# Designing a minibinder against a YqaJ recombinase domain

The binder covers a surface of the target made of a short exposed strand, the loop that follows it, and a helical face rich in leucine and phenylalanine. The target is a YqaJ viral recombinase domain-containing protein from Eumetazoa. Nothing here has been made or assayed: structures and binding outcomes alike are computed.

Target sequence: MLKWGTMNECEGVRAFTTATQMQVHESGLWLSQTGLLGASPDGLVGSSAVLEVKCPYGAREMTISEALHIKGFCVSKEGEKFSLREEHPYWHQVQGQLHLTARETCYFVVWTTKDSVIIPIARDDNWQPNLLALEDFFKAHMLPKLALPK

Starting binder, 93 residues: MIIIKLSSKEAEKVEKALEKLLESIEEEFPDDEEIRELIDREKDLFIGAIFIKERIEKGEISLEEYIDAVYNNNDEKAEELIQKIIDKIDKEQ

Predicted structure:
Amino acid sequence: MLKWGTMNECEGVRAFTTATQMQVHESGLWLSQTGLLGASPDGLVGSSAVLEVKCPYGAREMTISEALHIKGFCVSKEGEKFSLREEHPYWHQVQGQLHLTARETCYFVVWTTKDSVIIPIARDDNWQPNLLALEDFFKAHMLPKLALPK
Amino acid sequence: MIIIKLSSKEAEKVEKALEKLLESIEEEFPDDEEIRELIDREKDLFIGAIFIKERIEKGEISLEEYIDAVYNNNDEKAEELIQKIIDKIDKEQ
Repeated sequence: MLKWGTMNECEGVRAFTTATQMQVHESGLWLSQTGLLGASPDGLVGSSAVLEVKCPYGAREMTISEALHIKGFCVSKEGEKFSLREEHPYWHQVQGQLHLTARETCYFVVWTTKDSVIIPIARDDNWQPNLLALEDFFKAHMLPKLALPK
Repeated sequence: MIIIKLSSKEAEKVEKALEKLLESIEEEFPDDEEIRELIDREKDLFIGAIFIKERIEKGEISLEEYIDAVYNNNDEKAEELIQKIIDKIDKEQ
């Protein structure tokens, strides 16, 4: 279960490259100026985009349309358009990646054994203040624990 | 800004260390819904801090200097310390 997403990430990347004909390059870990925050997209696309692949275990044998009926599923549909739900943790992961890489678009891929969807997500400038809140959280709660002996 | 490529083994080690740290924070504040919600939402962004901790444990920069710089909002000093880590990684390659 925990390994399902890792094992099938390459299938999501292949689905993306097949559908879009865009090349995906390895990303690496991107750090903020202080190193307190980091993000590691699943790939880079061109100079202005990142790629993030999700292979949800609970929907692994469903189409995306079927998976919409799972309570709390990361994707919703309005009319004919699929969207990443902004209240879902994946929205925040995507925005963190976009802000730390200074890129404009995330191609958010949800892959199952039945099909996949590619959802372009724009960097949201209204999310930027969360970076300060996250650094404050780190200073208050995580940094003291890093200073302790193992 | 700064790009660091991790092997699969190193990435797994960092992820496990992050999980342990976050569990410790949740145990310290078991009834704090705001902390739990923030961790659930944003945990992936703290992976950089764990990477830095590992390099500090290897002796590449001083833990006390880094923590002091961060607590005093001395971004230039924190960046200088991080650059030493990057320079060392570049030399290893």

The binder's opening strand pairs with target L29 and L31. Its first helix lies against target H141, M142 and K145, and its second runs from target H92 past L134 and F137 to G35. The last two helices reach target Q33, T34 and the stretch from K139 to A147.

Every substitution is in the binder, and each trial is compared with the working design, the best one so far.

## The second helix and its neighbours

In the E42→A + Y66→P variant, the binder's predicted hold on the target is weaker. A42 keeps touching target L134 but loses the glutamate's hydrogen bond to H92, while P66 gives up the tyrosine's bond to the backbone of target T34. Proline may also disturb the third helix, and the pose shifts. Neither substitution is kept.

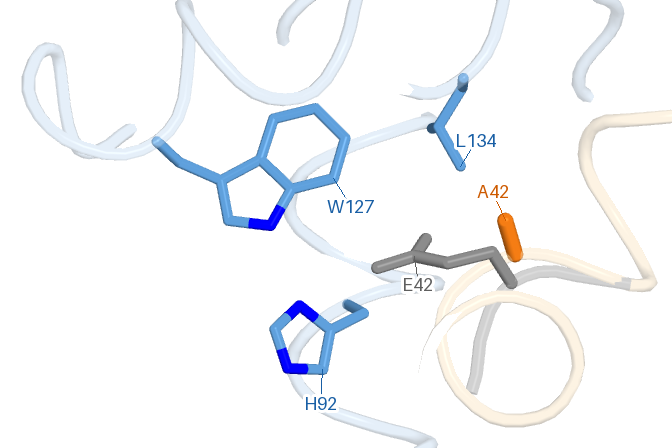
E42→A near target H92, W127 and L134, with the old side chain gray, the new one orange and target residues blue. Dashes in these pictures mark polar contacts in a single prediction; the text goes by what most predictions agree on, which may be fewer bonds.

Should L45→P + F46→L be made, recognition of the target is expected to improve. P45 trades contacts with target G96 and W127 for L37, L100 and L134, retaining the backbone hydrogen bond to G38. L46 stays against target L134, F137 and M142 but leaves L37 and F138. The compact pair may fit this hydrophobic patch better, and both enter the working design.

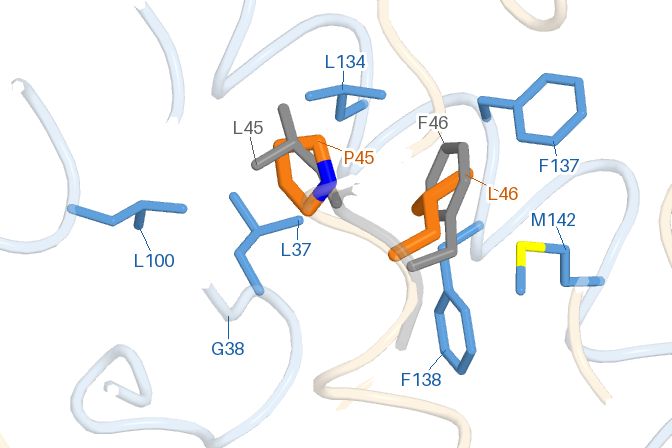
L45→P + F46→L among target L37, G38, L100, L134, F137, F138 and M142.

F29→H + L38→I, compared with the working design, is predicted to roughly preserve affinity. Histidine rests on target H141 as phenylalanine did, and I38 keeps target F137 while losing L134. These similarly sized replacements seem tolerated, but are not carried forward.

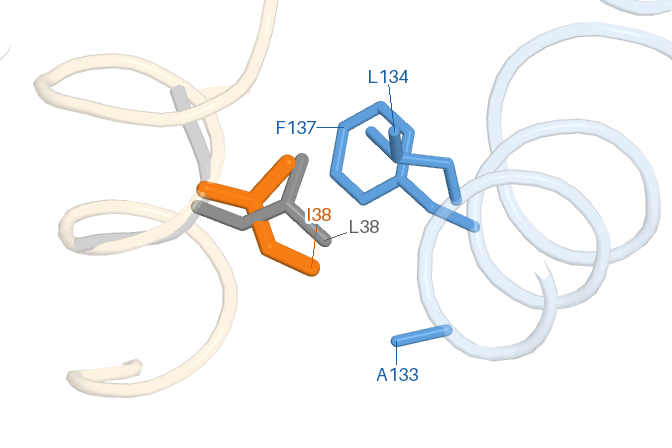
L38→I beside target A133, L134 and F137.

## The strand, the third helix and the central patch

In the I4→V + V70→I variant, the modelled hold on the target is stronger. V4 keeps its backbone pairing with target L29 but no longer touches L31. In the third helix, I70 retains target L36 and K139 and exchanges F138 for T34. The extra carbon may help it reach the target loop, though its contribution is not isolated. Both substitutions are adopted.

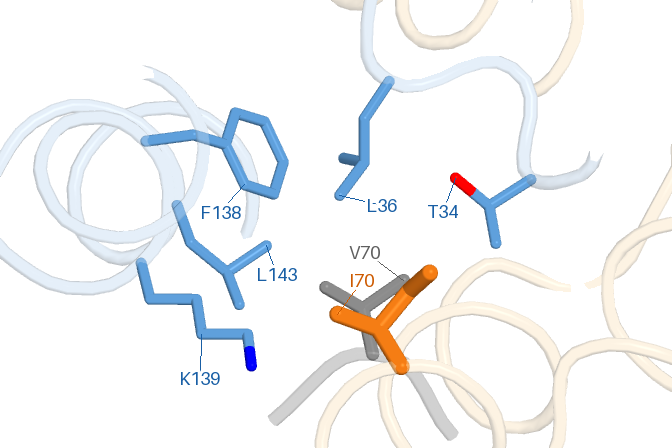
V70→I with target T34, L36, F138, K139 and L143.

Should F29→A + I67→F + I70→V be made, predicted recognition continues essentially unaltered. A29 leaves target H141, F67 keeps target L143 but not A147, and V70 returns from target T34 to F138. Unless the effects cancel, neither the ring at binder position 29 nor isoleucine at 70 is essential. The working design stands.

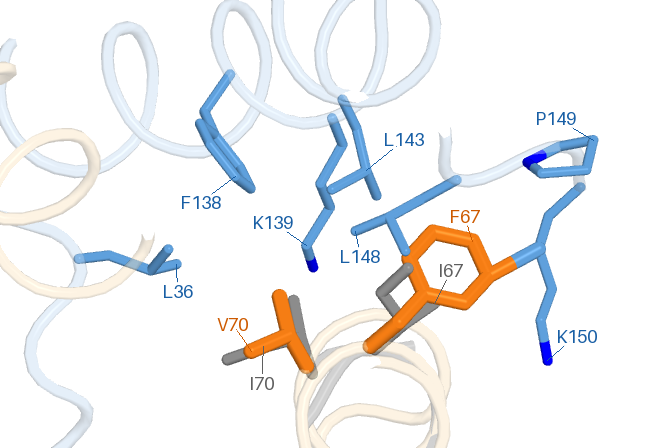
I67→F + I70→V near target L36, F138, K139, L143 and L148.

D40→F + P45→D is predicted to reduce affinity. F40 settles on target P89, which the aspartate only grazed. D45 keeps the backbone bond to target G38 and the contact with L134 but loses L37 and L100. Placing a charge among leucines probably costs more than the new ring earns, and the pair is dropped.

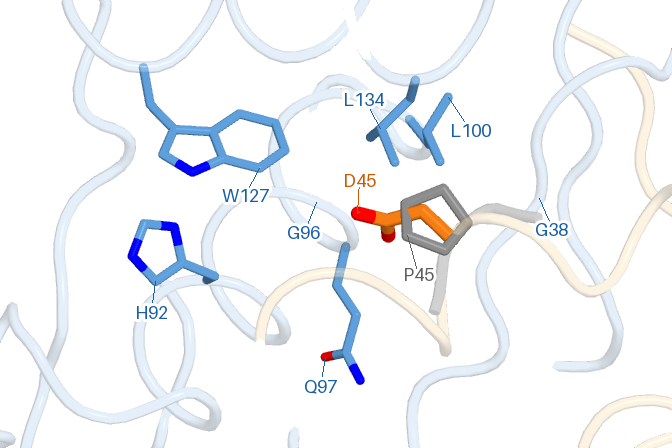
P45→D with target G38, H92, L100, W127 and L134.

In the A17→Q + E37→F + K53→L variant, the computed hold is stronger. Binder positions 17 and 37 make no lasting target contact before or after, while L53 lies on target L146 as the lysine did. Leucine plausibly suits that nonpolar neighbour better, and binder R41 also gains a hydrogen bond to the backbone of target E87. All three substitutions carry forward, sharing the credit.

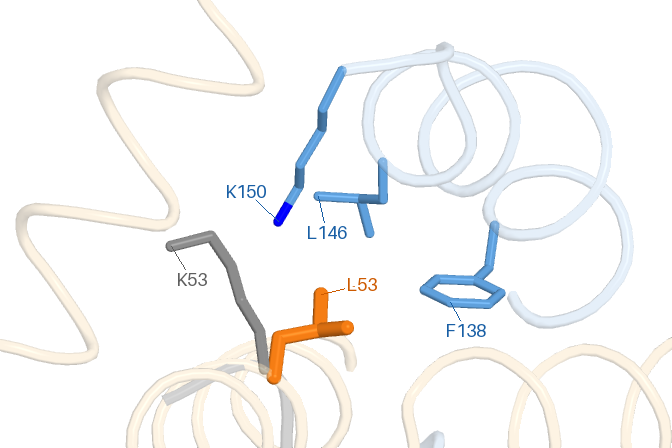
K53→L near target F138, L146 and K150.

Should L46→Y + E79→S be made, recognition is expected to deteriorate sharply. Y46 adds target L37, F138 and a hydrogen bond to the backbone of L134, while S79 in the last helix loses the glutamate's bond to target Q33. The tyrosine may crowd the patch or bury its hydroxyl at a cost, and the lost bond may matter too. Neither is retained.

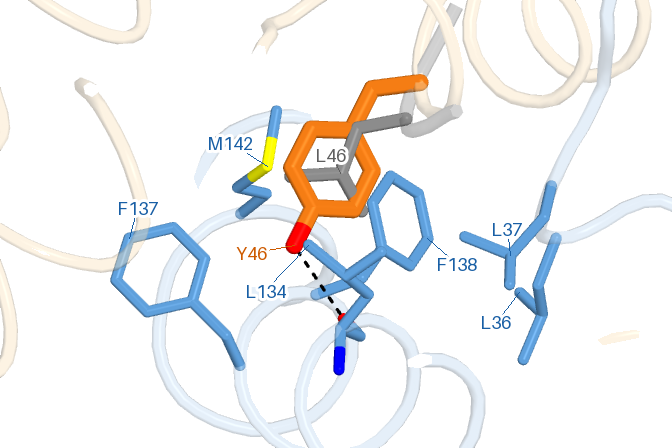
L46→Y among target L36, L37, L134, F137, F138 and M142.

K43→I + D44→E + F51→E is predicted to reduce affinity greatly. Binder position 43 loses a marginal touch on target L134, and E44 reaches target A39 while hydrogen bonding to Q93 and the S40 backbone. E51, however, abandons the phenylalanine's packing on target L29 and L31. Uncovering those leucines is a likely cost, and the set is discarded.

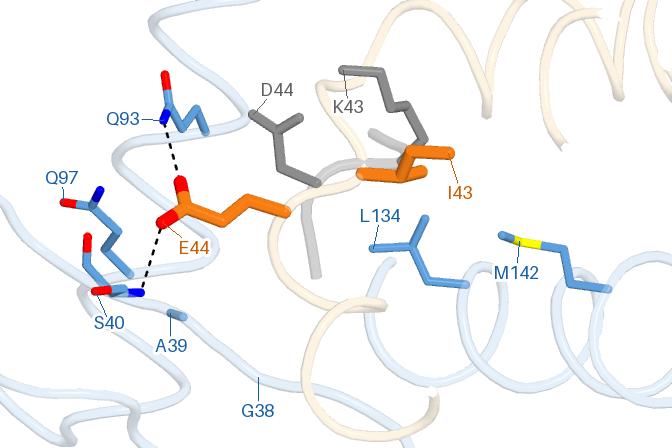
D44→E + K43→I with target G38, A39, S40, Q93, Q97, L134 and M142.

In the L53→A + I70→T variant, the predicted hold is much weaker. A53 still meets target L146, but with less side chain to offer. T70 keeps target K139 and loses T34 and L36. Since valine appears tolerable at 70, threonine's polarity is a more plausible problem than its size, alongside the shrinkage at 53. The working design keeps L53 and I70.

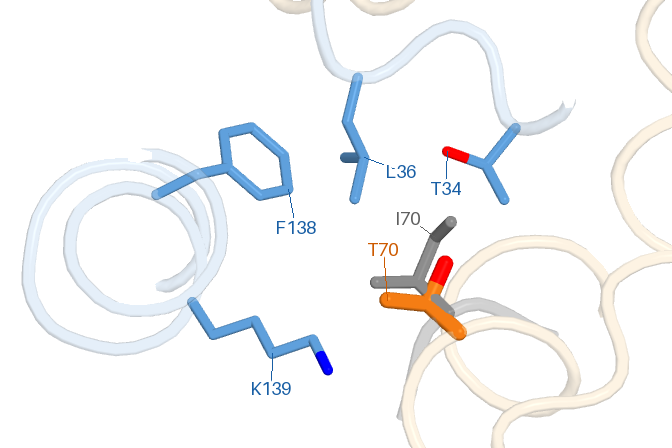
I70→T beside target T34, L36, F138 and K139.

## The edges of the interface

Should I3→Y + L22→Q + E79→L be made, modelled recognition deteriorates. Y3 stays on target W30 and adds packing and a hydrogen bond at G28. Meanwhile Q22 in the first helix leaves target F137, and L79 cannot hydrogen bond to target Q33. Those losses may outweigh the gain on the strand, and none of the three is kept.

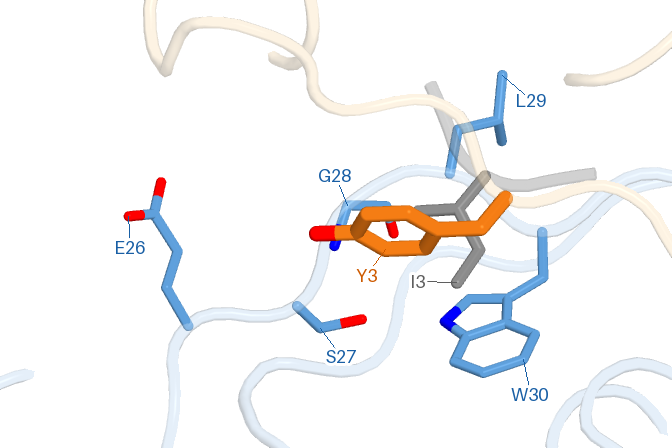
I3→Y along target E26, S27, G28, L29 and W30.

K5→G + R41→I is predicted to reduce affinity substantially. Binder position 5 has no stable target contact either way, though glycine may loosen its loop. I41 keeps target H92 and adds L134 but loses the bond to the E87 backbone. Binder S24 also loses its hydrogen bond to target K145. The cause is unresolved, and the pair is set aside.

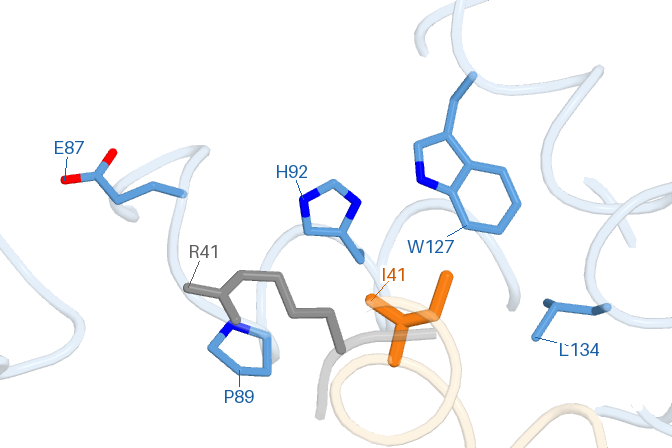
R41→I with target E87, P89, H92, W127 and L134.

In the R41→S + G48→E variant, the computed hold is far weaker. S41 likewise keeps target H92 without the E87 bond. Binder G48 sits close to target L31 and the G35–G38 loop, whereas E48 lies against target L29. A charged side chain probably fits poorly in this tight, largely nonpolar space. Neither substitution carries forward.

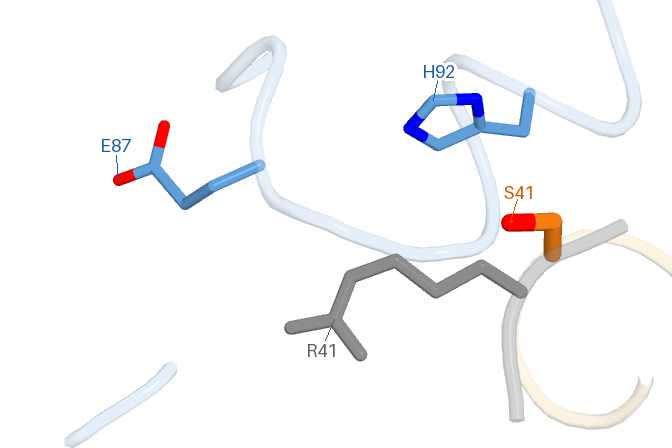
R41→S near target E87 and H92.

Should F29→Q + D40→Q + A78→K be made, recognition is expected to fall steeply. Q29 only brushes target H141, Q40 remains marginal at target P89, and K78 touches target T34 as alanine did. Because alanine at 29 appears tolerated, the lost ring is an unconvincing explanation. Lysine may instead crowd the loop, since binder Y66 loses its bond to the target T34 backbone. The set is dropped.

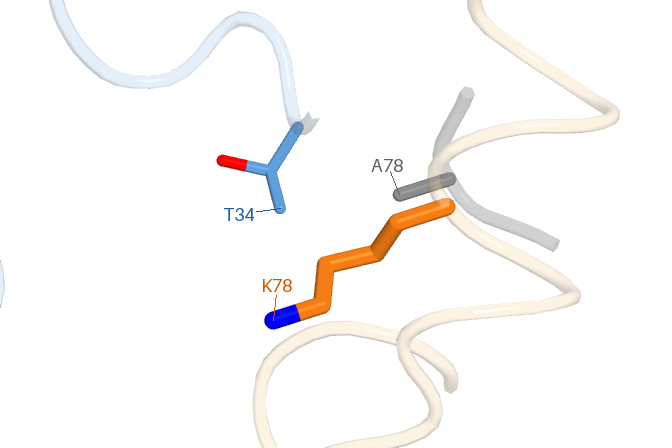
A78→K beside target T34.

L21→V + R41→N is predicted to enhance affinity. In the first helix, V21 keeps target M142 and moves from K145 to L146. N41 touches target P89 and H92 without the E87 bond, so losing that bond cannot by itself account for the isoleucine and serine results. Both substitutions join the working design, their separate effects unknown.

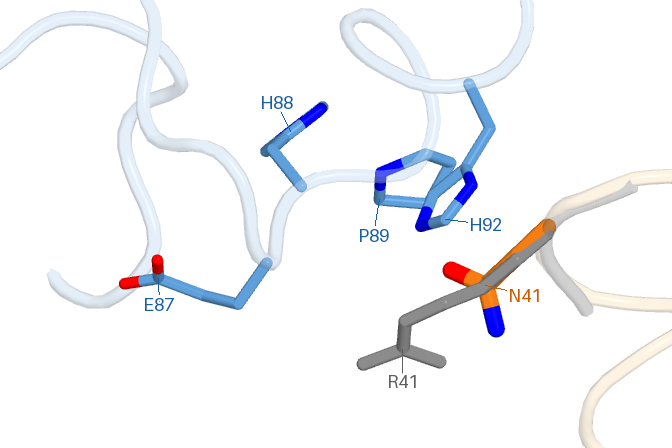
R41→N with target E87, H88, P89 and H92.

In the K43→G + D44→E variant, the predicted hold is weaker. G43 loses a faint contact with target L134. E44 retains the hydrogen bond to target Q93 and adds bonds to Q97 and the S40 backbone, yet binder L22 and I25 come away from target F137. The longer side chain may displace the binder, or glycine may destabilize the helix. K43 and D44 stay.

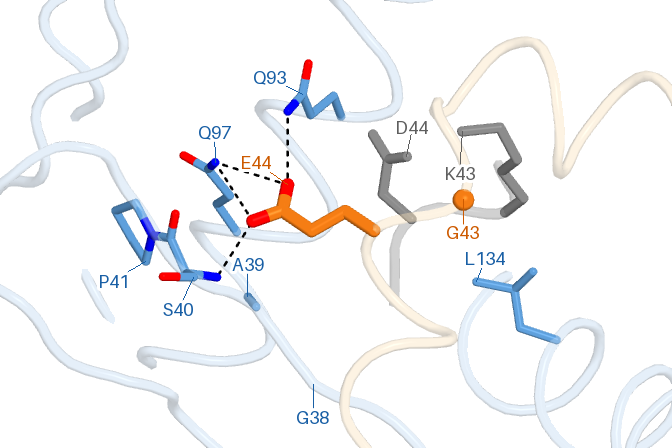
D44→E + K43→G with target G38, A39, S40, P41, Q93, Q97 and L134.

## The target's strand and adjoining loop

Should I3→V + I67→V be made, modelled recognition continues much as before. V3 still touches target W30, and V67 target L143. The missing carbons seem to matter little, and the working design retains both isoleucines.

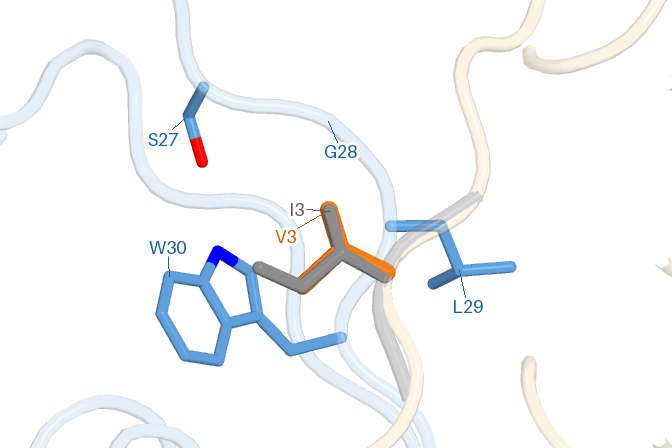
I3→V along target S27, G28, L29 and W30.

L6→I + A49→G is predicted to enhance affinity. I6, just past the binder's strand, contacts target L29 as leucine did. G49 gives up packing on target L36 and F138 but keeps the backbone hydrogen bonds with G35 and L36, while binder L46 gains target F138. Removing the methyl may let the surfaces settle together, although the two substitutions are not separated. Both are kept.

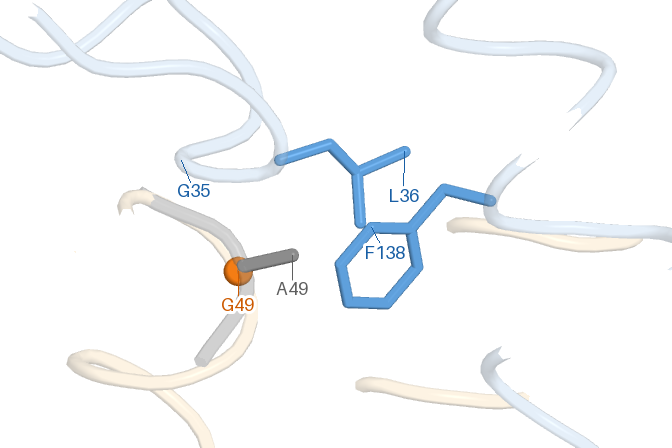
A49→G near target G35, L36 and F138.

## What the target wants

That last variant is the best overall, with a confidently modelled interface and predicted binding far better than the starting binder's.

Final sequence: MIIVKISSKEAEKVEKQLEKVLESIEEEFPDDEEIRFLIDNEKDPLIGGIFILERIEKGEISLEEYIDAIYNNNDEKAEELIQKIIDKIDKEQ

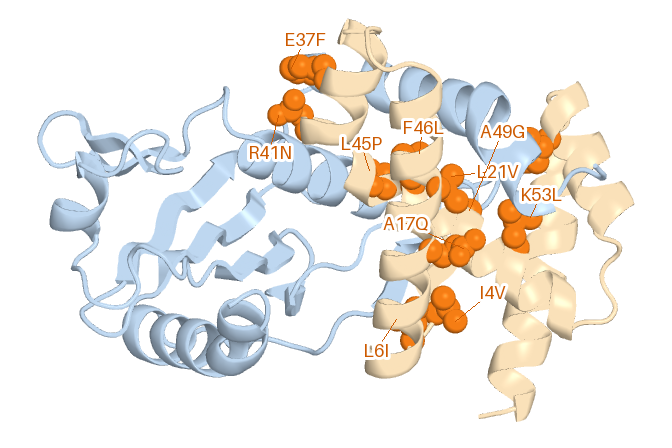
The final complex, with the target pale blue, the binder pale orange and side chains that differ from the start shown as orange spheres.

The predictions favor a compact hydrophobic centre: binder P45 against target L37, L100 and L134, L46 against target L134, F137, F138 and M142, and L53 against target L146. Around it, they favor nonpolar side chains at binder 21 and 22 on the target's helical face, phenylalanine at 51 over target L29, and isoleucine or valine at 70 beside target L36.

Backbone hydrogen bonds anchor the model, joining binder I2 and V4 to the target strand and binder P45 and G49 to the target loop. Glycine at binder 48 and 49 suits that close approach. At the rim, the favored design has binder N41 on target H92 and polar links from binder D44 to target Q93, Y66 to T34 and E79 to Q33.

The predictions argue against charges at binder 45, 48, 51 and 78, tyrosine at 46, proline at 66, threonine at 70, alanine at 53 and lengthening D44. Each of these appears only alongside other substitutions, so the individual lessons remain inferences. Added contacts or hydrogen bonds alone do not ensure better predicted binding on this surface.